A tryptophan on a β-strand of the target, flanked by a short helix bearing an aspartate and a leucine, marked the site for this nanobody. The target was a type II toxin-antitoxin system RelE/ParE family toxin from Actinomycetes. All structures and outcomes were computed, and none was measured at the bench.

Target sequence: MAEKLGRGDEVRRPTGWVVRLIDRQAAKGWETLLTHAPGNLDRAWVAITADPRCRDSLARQHPLRLDLGHVDIDGVAMEQWQYEVTGGGRIWYAIDDARRTVWITQAGTAHPRQTDKRRR

Starting nanobody: QWQLVESGGGLVQAGGSLRLSCTASGFTLGDYVMGWYRQTAGNEREWVAFIMLGGNTNYADSVKGRFTISRDNAKNTVYLQMNSLKPEDTAVYYCATYSSFSSEISSWGQGTPVTVSS

Modelled complex:
């Protein structure tokens, strides 16, 4: 039986998907994106909560590749996806079907490439 | 100069255990998704495990239940605990960093060889 809504309760989007942060590192990354690109982050939120598996724009929203394509959360292997918030801002998220929840597993703006010209 | 140095490999009998270590220098390992890969002669490197910044993990099916990836940020080190080893686990094991914004590997260690005898 679903709990009834009352005074002060949050009214969620009707789709039922909830976005949650997996840990403090994901939260720091989310806050960075919120500071630098709030409008793009809002569009990402809307898109992800509407359909976390949407494939309409694969350049922007897509599964992570094989190795990173699943992550274990609370003993459950969940599909992991990426959303490109800006040209340098990304969200990685895990899809928790049982709780109808999207877990933000990593977020942030791009750092300079780690593979800047080699030295080897 | 960013470096990853693996250690802990060696010869072990089937059913045995080894713990691999990978220590980073020149950067803070805890800021990156870290992984372990392995390679046999003549084959592509095969993914084994990764660990996210906050500690969430995943494993290749062939090692689930036998291998455990972990991280000690104070020592700037990632580990791979390998239990119930099989001859099929014989390979050179590499530690790797993932790019912050792609699934591509951005840095590799030199590798540490593991041989599992039957």
């Amino acid at each position: 039986m679903a709990e009834k809504l009352g005074r002060g309760d949050e009214v969620r989007r009707p789709t039922g998907w909830v976005v949650r942060l997996i840990d403090r590192q994901a939260a720091k990354g989310w806050e960075t994106l919120l500071t630098h690109a709030p409008g793009n982050l809002d569009r990402a939120w809307v898109a992800i909560t509407a359909d976390p598996r949407c494939r309409d724009s694969l350049a922007r929203q897509h599964p992570l590749r094989l190795d990173l394509g699943h992550v274990d959360i609370d003993g459950v292997a969940m599909e992991q996806w990426q959303y490109e918030v800006t040209g340098g801002g990304r969200i990685w998220y895990a899809i928790d079907d049982a709780r109808r929840t999207v877990w933000i597993t990593q977020a942030g703006t791009a750092h300079p490439r780690q593979t800047d010209k080699r030295r080897r | 100069q960013w470096q990853l140095v693996e250690s802990g490999g060696g010869l072990v009998q089937a059913g045995g255990s080894l713990r691999l270590s990978c220590t980073a220098s020149g950067f803070t390992l805890g800021d990156y998704v870290m992984g372990w890969y392995r390679q046999t002669a003549g084959n592509e490197r095969e993914w084994v495990a990764f660990i996210m910044l906050g500690g969430n993990t995943n494993y290749a099916d062939s090692v689930k239940g036998r291998f455990t990836i972990s991280r000690d940020n104070a020592k700037n080190t990632v580990y791979l605990q390998m239990n119930s080893l099989k001859p099929e686990d014989t390979a050179v094991y590499y530690c790797a960093t993932y790019s912050s914004f792609s699934s591509e590997i951005s840095s590799w260690g030199q590798g540490t060889p593991v041989t599992v005898s039957s």

Numbering ran sequentially along each chain, with no antibody scheme. At the outset, binder V33 and M52 lay against that tryptophan, W92, while binder Y37 and Y98 hydrogen-bonded to the aspartate, D67. Each mutant was made from the incumbent, the best design so far, and compared with it.

E to D at position 104, in CDR3, left predicted affinity essentially unchanged. Either acid only grazed target R65, so shortening the side chain apparently had little to disturb. The starting design remained the incumbent.

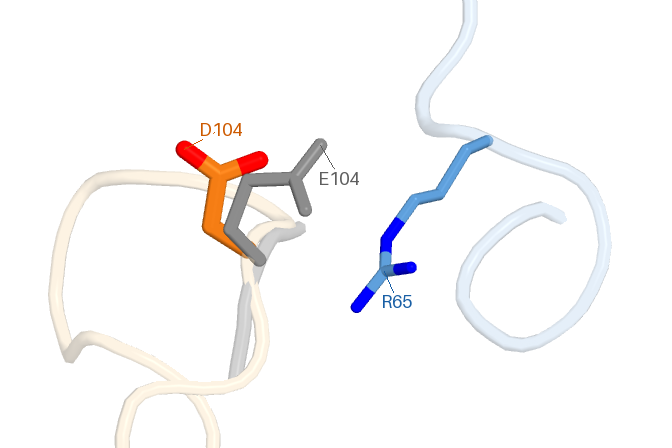
E to D at position 104 near target R65, with the old side chain gray, the new one orange and target residues blue. Here and below, any dashes link polar atoms that lie close in one sampled model; the text goes by what most predictions agree on, which may be fewer bonds.

S to I at position 103, in CDR3, was predicted to weaken binding. The serine had hydrogen-bonded to target R65 through both backbone and side chain, and rested against R65 and L68. The mutant could not be placed reliably, perhaps because a branched hydrocarbon suited this partly polar spot poorly.

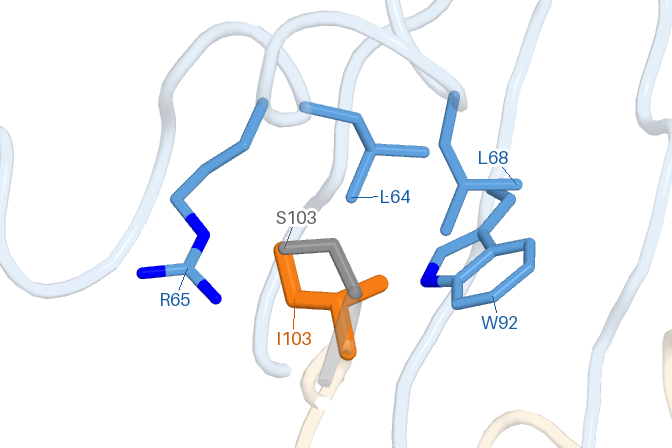
S to I at position 103, with target L64, R65, L68 and W92.

Y to R at position 98 with S to P at position 100, both in CDR3, came out behind in the prediction. Y98 had hydrogen-bonded to target D67 and leaned on L68, whereas S100 only skimmed the target. No dependable complex emerged. Losing the ring or constraining the loop with proline could each have been responsible.

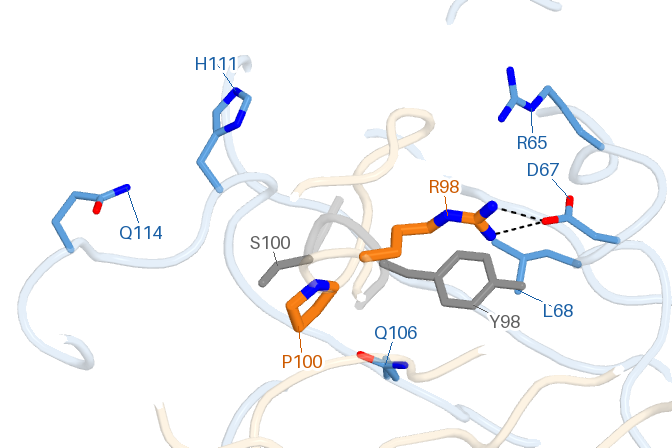
Y to R at position 98 and S to P at position 100, with target D67, L68, Q106 and Q114.

With F to S at position 50, in CDR2, the modelled interface improved. The phenylalanine had covered target D67, L68 and V71; serine instead hydrogen-bonded to the D67 backbone. Binder W47 and N58 reached target L66, and binder N56 met V71, although M52 lost target T105. Removing the ring may have let its neighbours settle closer. This mutant became the incumbent.

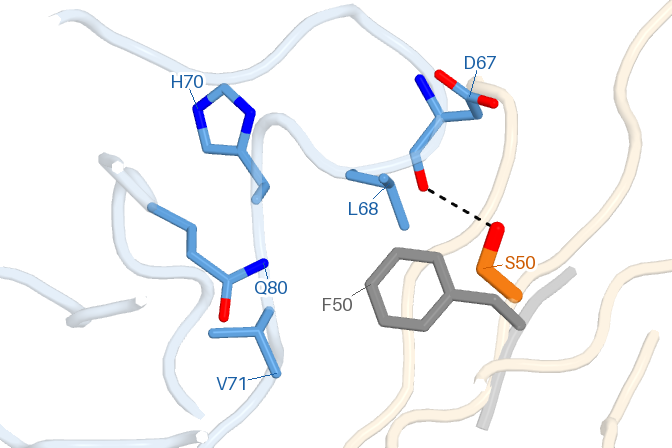
F to S at position 50, with target D67, L68, H70 and V71.

Predicted affinity fell with N to I at position 56, in CDR2. Isoleucine kept contact with target V71 and added I22 and T105, but gave up the hydrogen bond to the D72 backbone. Binder N58 also lost its bond to L66. The added packing apparently did not repay those polar losses.

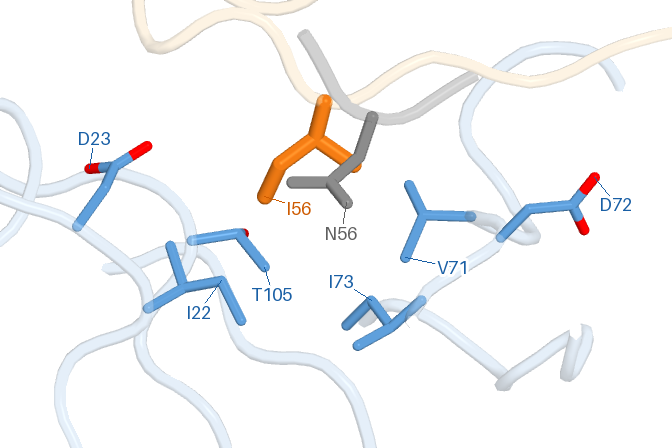
N to I at position 56, with target I22, V71, D72 and T105.

T to L at position 57 in CDR2, together with S to W at position 102 in CDR3, came out far behind in the prediction. T57 had paired backbone to backbone with target D72, and S102 had brushed L68 and W92. The mutant's placement was uncertain. Added bulk was a plausible cause, but neither substitution was tested alone.

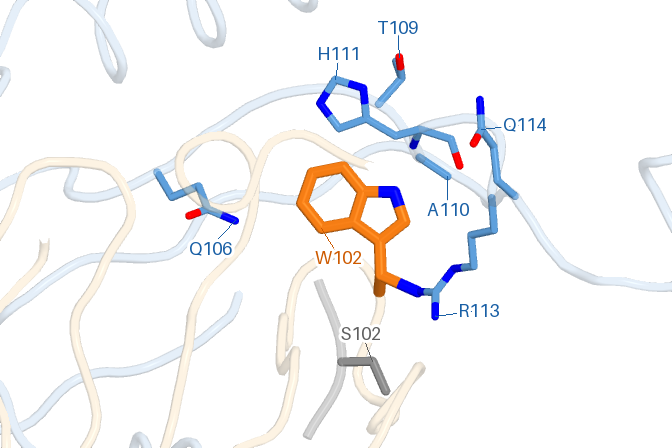
S to W at position 102, with target Q106, H111, R113 and Q114.

N to R at position 56 was predicted to weaken binding greatly. The asparagine had touched target V71 and bonded to the D72 backbone, while arginine gave no trustworthy arrangement. Although arginine can donate hydrogen bonds, it was probably too long to replace a compact amide beside this strand.

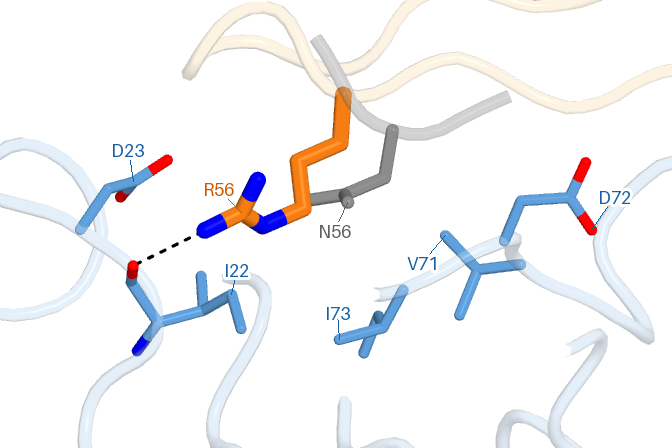
N to R at position 56, with target D23, V71 and D72.

With N to T at position 56, the modelled interface deteriorated sharply, and no reliable contacts could be assigned. Threonine is small and polar, but its hydroxyl may have fallen short of the target D72 backbone that the amide had reached.

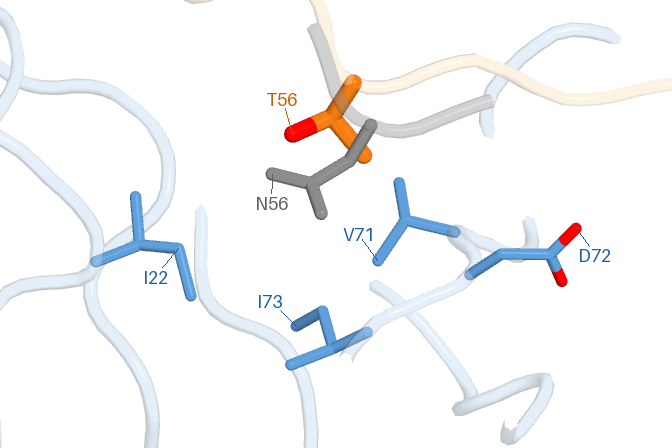
N to T at position 56, with target V71, D72 and I73.

V to I at position 33, in CDR1, lowered predicted affinity. Isoleucine retained valine's contact with target W92 and added L68, but binder F101 lost the contact it made with W92 in the incumbent. The extra carbon may have crowded the packing around the tryptophan.

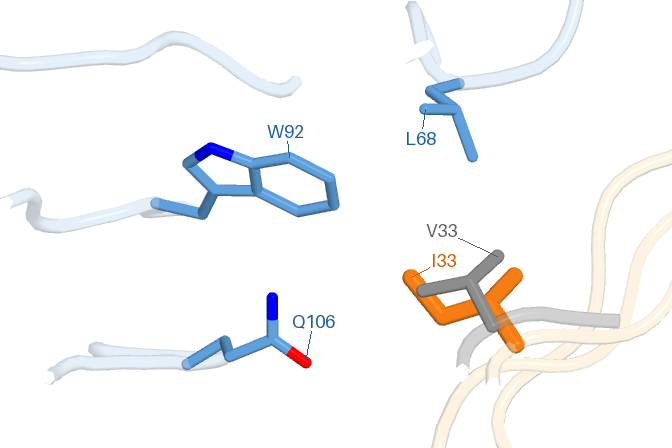
V to I at position 33, with target L68, W92 and Q106.

F to G at position 101, in CDR3, made predicted affinity fall steeply. The ring had lain across target R90, W92 and the strand from Q106 to T109. Glycine yielded no convincing complex, consistent with removing a broad anchor and loosening the loop.

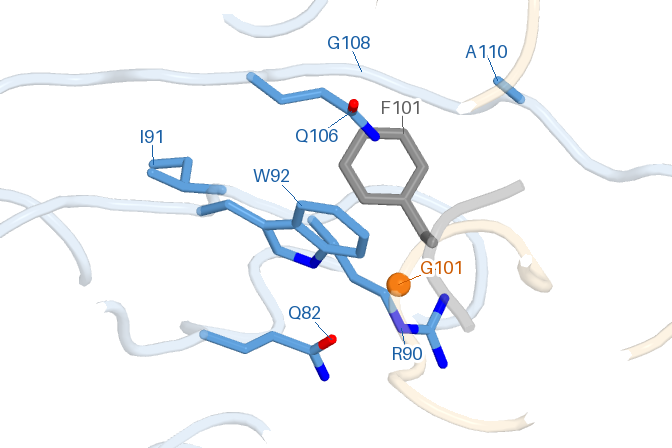
F to G at position 101, with target R90, W92, Q106 and G108.

S to N at position 107, in CDR3, came out behind in the prediction. Serine had made glancing contact with target K117, and asparagine made no lasting contact. So small a difference did not explain the result.

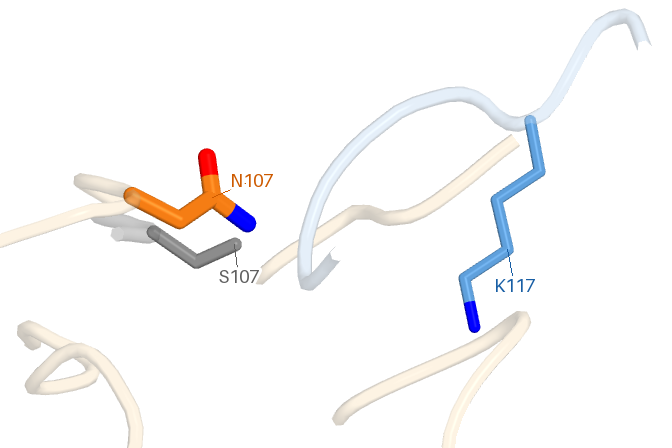
S to N at position 107, with target K117.

S to Y at position 103 was predicted to weaken binding severely. In the incumbent, the serine sat against target R65; with tyrosine, the binder found no settled position. Taken with the isoleucine mutant, this suggested little room beside the arginine.

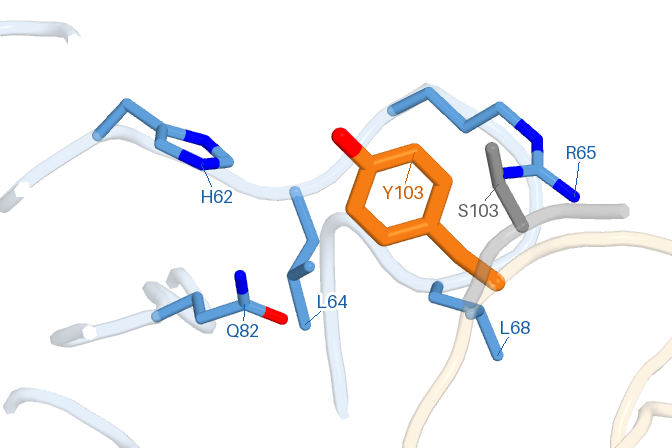
S to Y at position 103, with target L64, R65 and L68.

After S to Y at position 106, in CDR3, the modelled interface deteriorated greatly. The serine had scarcely reached target K117, and the mutant's geometry was unresolved. The contacts offered no explanation, though a large ring might have altered the loop's shape.

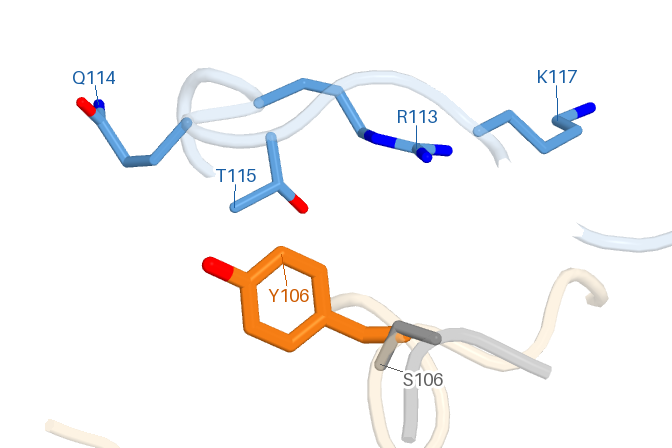
S to Y at position 106, with target R113, Q114 and K117.

L to H at position 53, in CDR2, came out far behind in the prediction. Leucine had rested against target Q25 and Q106, whereas the histidine mutant could not be positioned with confidence. A flat, polar ring may have fitted these glutamines less well than an aliphatic side chain.

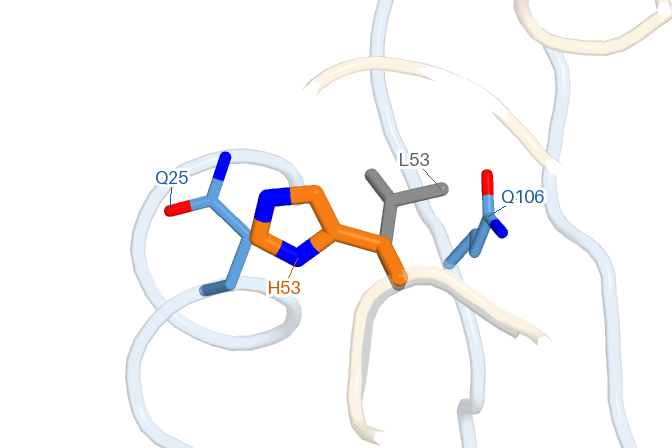
L to H at position 53, with target Q25 and Q106.

F to L at position 101 caused a large fall in predicted affinity. No dependable arrangement replaced the ring's contacts with target R90, W92 and Q106 to T109. Since leucine fared badly like glycine, hydrophobicity alone seemed insufficient, and the ring's breadth and flatness probably mattered.

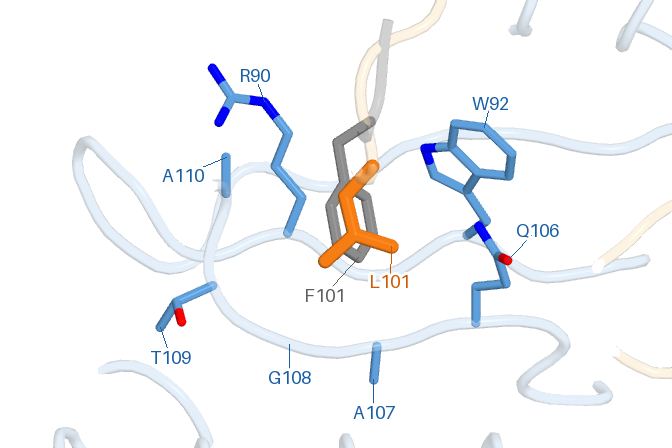
F to L at position 101, with target R90, W92 and Q106 to A110.

S to Y at position 99, in CDR3, was predicted to strengthen binding. Neither residue held a persistent contact with the target, so direct contacts did not account for the gain. Tyrosine might have supported the loop's conformation. The new incumbent carried S50 and Y99.

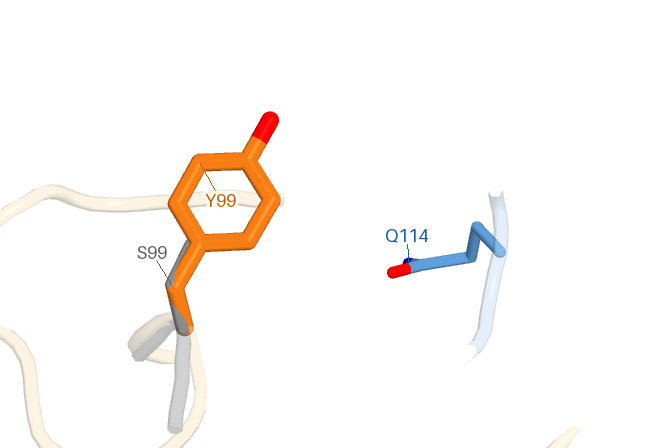
S to Y at position 99, with target Q114.

With S to F at position 50 and N to G at position 58, both in CDR2, predicted affinity rose greatly. The restored phenylalanine traded serine's hydrogen bond for packing against target D67, L68, H70 and V71. Glycine gave up asparagine's bonds to the D67 and H70 backbones and only grazed H70 and D72. Binder M52 regained target T105 and binder S102 bonded to R113, while N56 lost target V71.

Because serine had been preferred at position 50 while N58 was present, removing the asparagine side chain may have made room for the ring. Neither substitution was isolated in this background, and both passed into the incumbent.

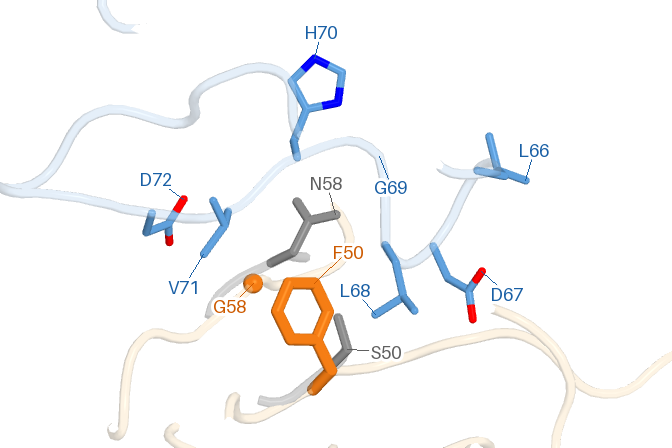
S to F at position 50 and N to G at position 58, with target D67, L68, H70, V71 and D72.

L to F at position 53 with G to K at position 58 came out far behind in the prediction. L53 had contacted target Q25 and Q106, and G58 had lain lightly against H70 and D72. The mutant had no well-defined placement. Either larger side chain could have crowded CDR2 against the target.

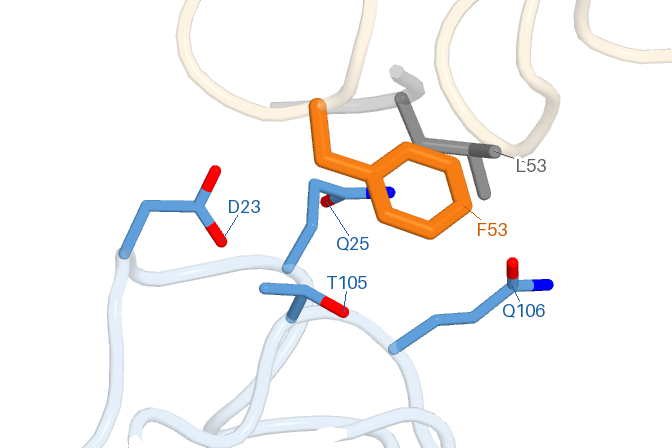
L to F at position 53, with target D23, Q25, T105 and Q106.

The best design overall differed from the start by N to G at position 58 and S to Y at position 99, with F50 back in place. It came out far ahead of the start in the prediction, with a confidently modelled interface.

Final nanobody: QWQLVESGGGLVQAGGSLRLSCTASGFTLGDYVMGWYRQTAGNEREWVAFIMLGGNTGYADSVKGRFTISRDNAKNTVYLQMNSLKPEDTAVYYCATYYSFSSEISSWGQGTPVTVSS

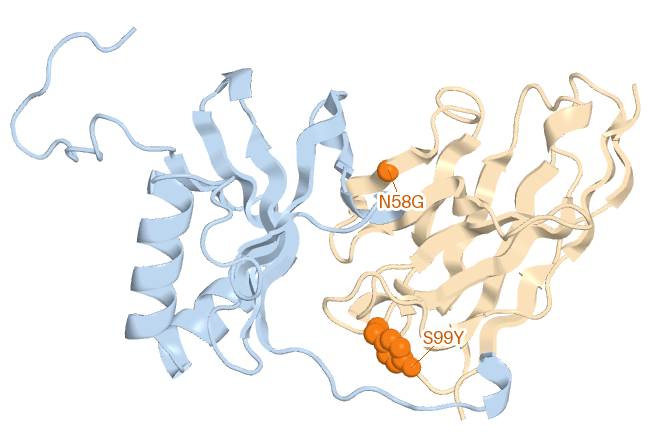
The whole final complex, with the target pale blue, the binder pale orange and side chains differing from the start as orange spheres.

The predictions favored an aromatic F101 spread over target R90, W92 and Q106 to A110, with compact V33 and hydrophobic M52 also meeting W92, and aliphatic L53 against Q25 and Q106. Target D67 took hydrogen bonds from binder Y37 and Y98 and packing from W47 and F50, whose ring did best alongside glycine at 58. The target D72 backbone was held by the amide of binder N56 and the backbone of T57. In the final model, target R113 met binder Y99 through packing, S102 through a hydrogen bond and E104 through a salt bridge, while target H111 engaged binder Y32 and S100.

The predictions also favored keeping serine at binder positions 103, 106 and 107. They disfavored shrinking F101, enlarging V33, putting histidine at 53, or replacing N56, even where a substitution brought additional hydrophobic contact.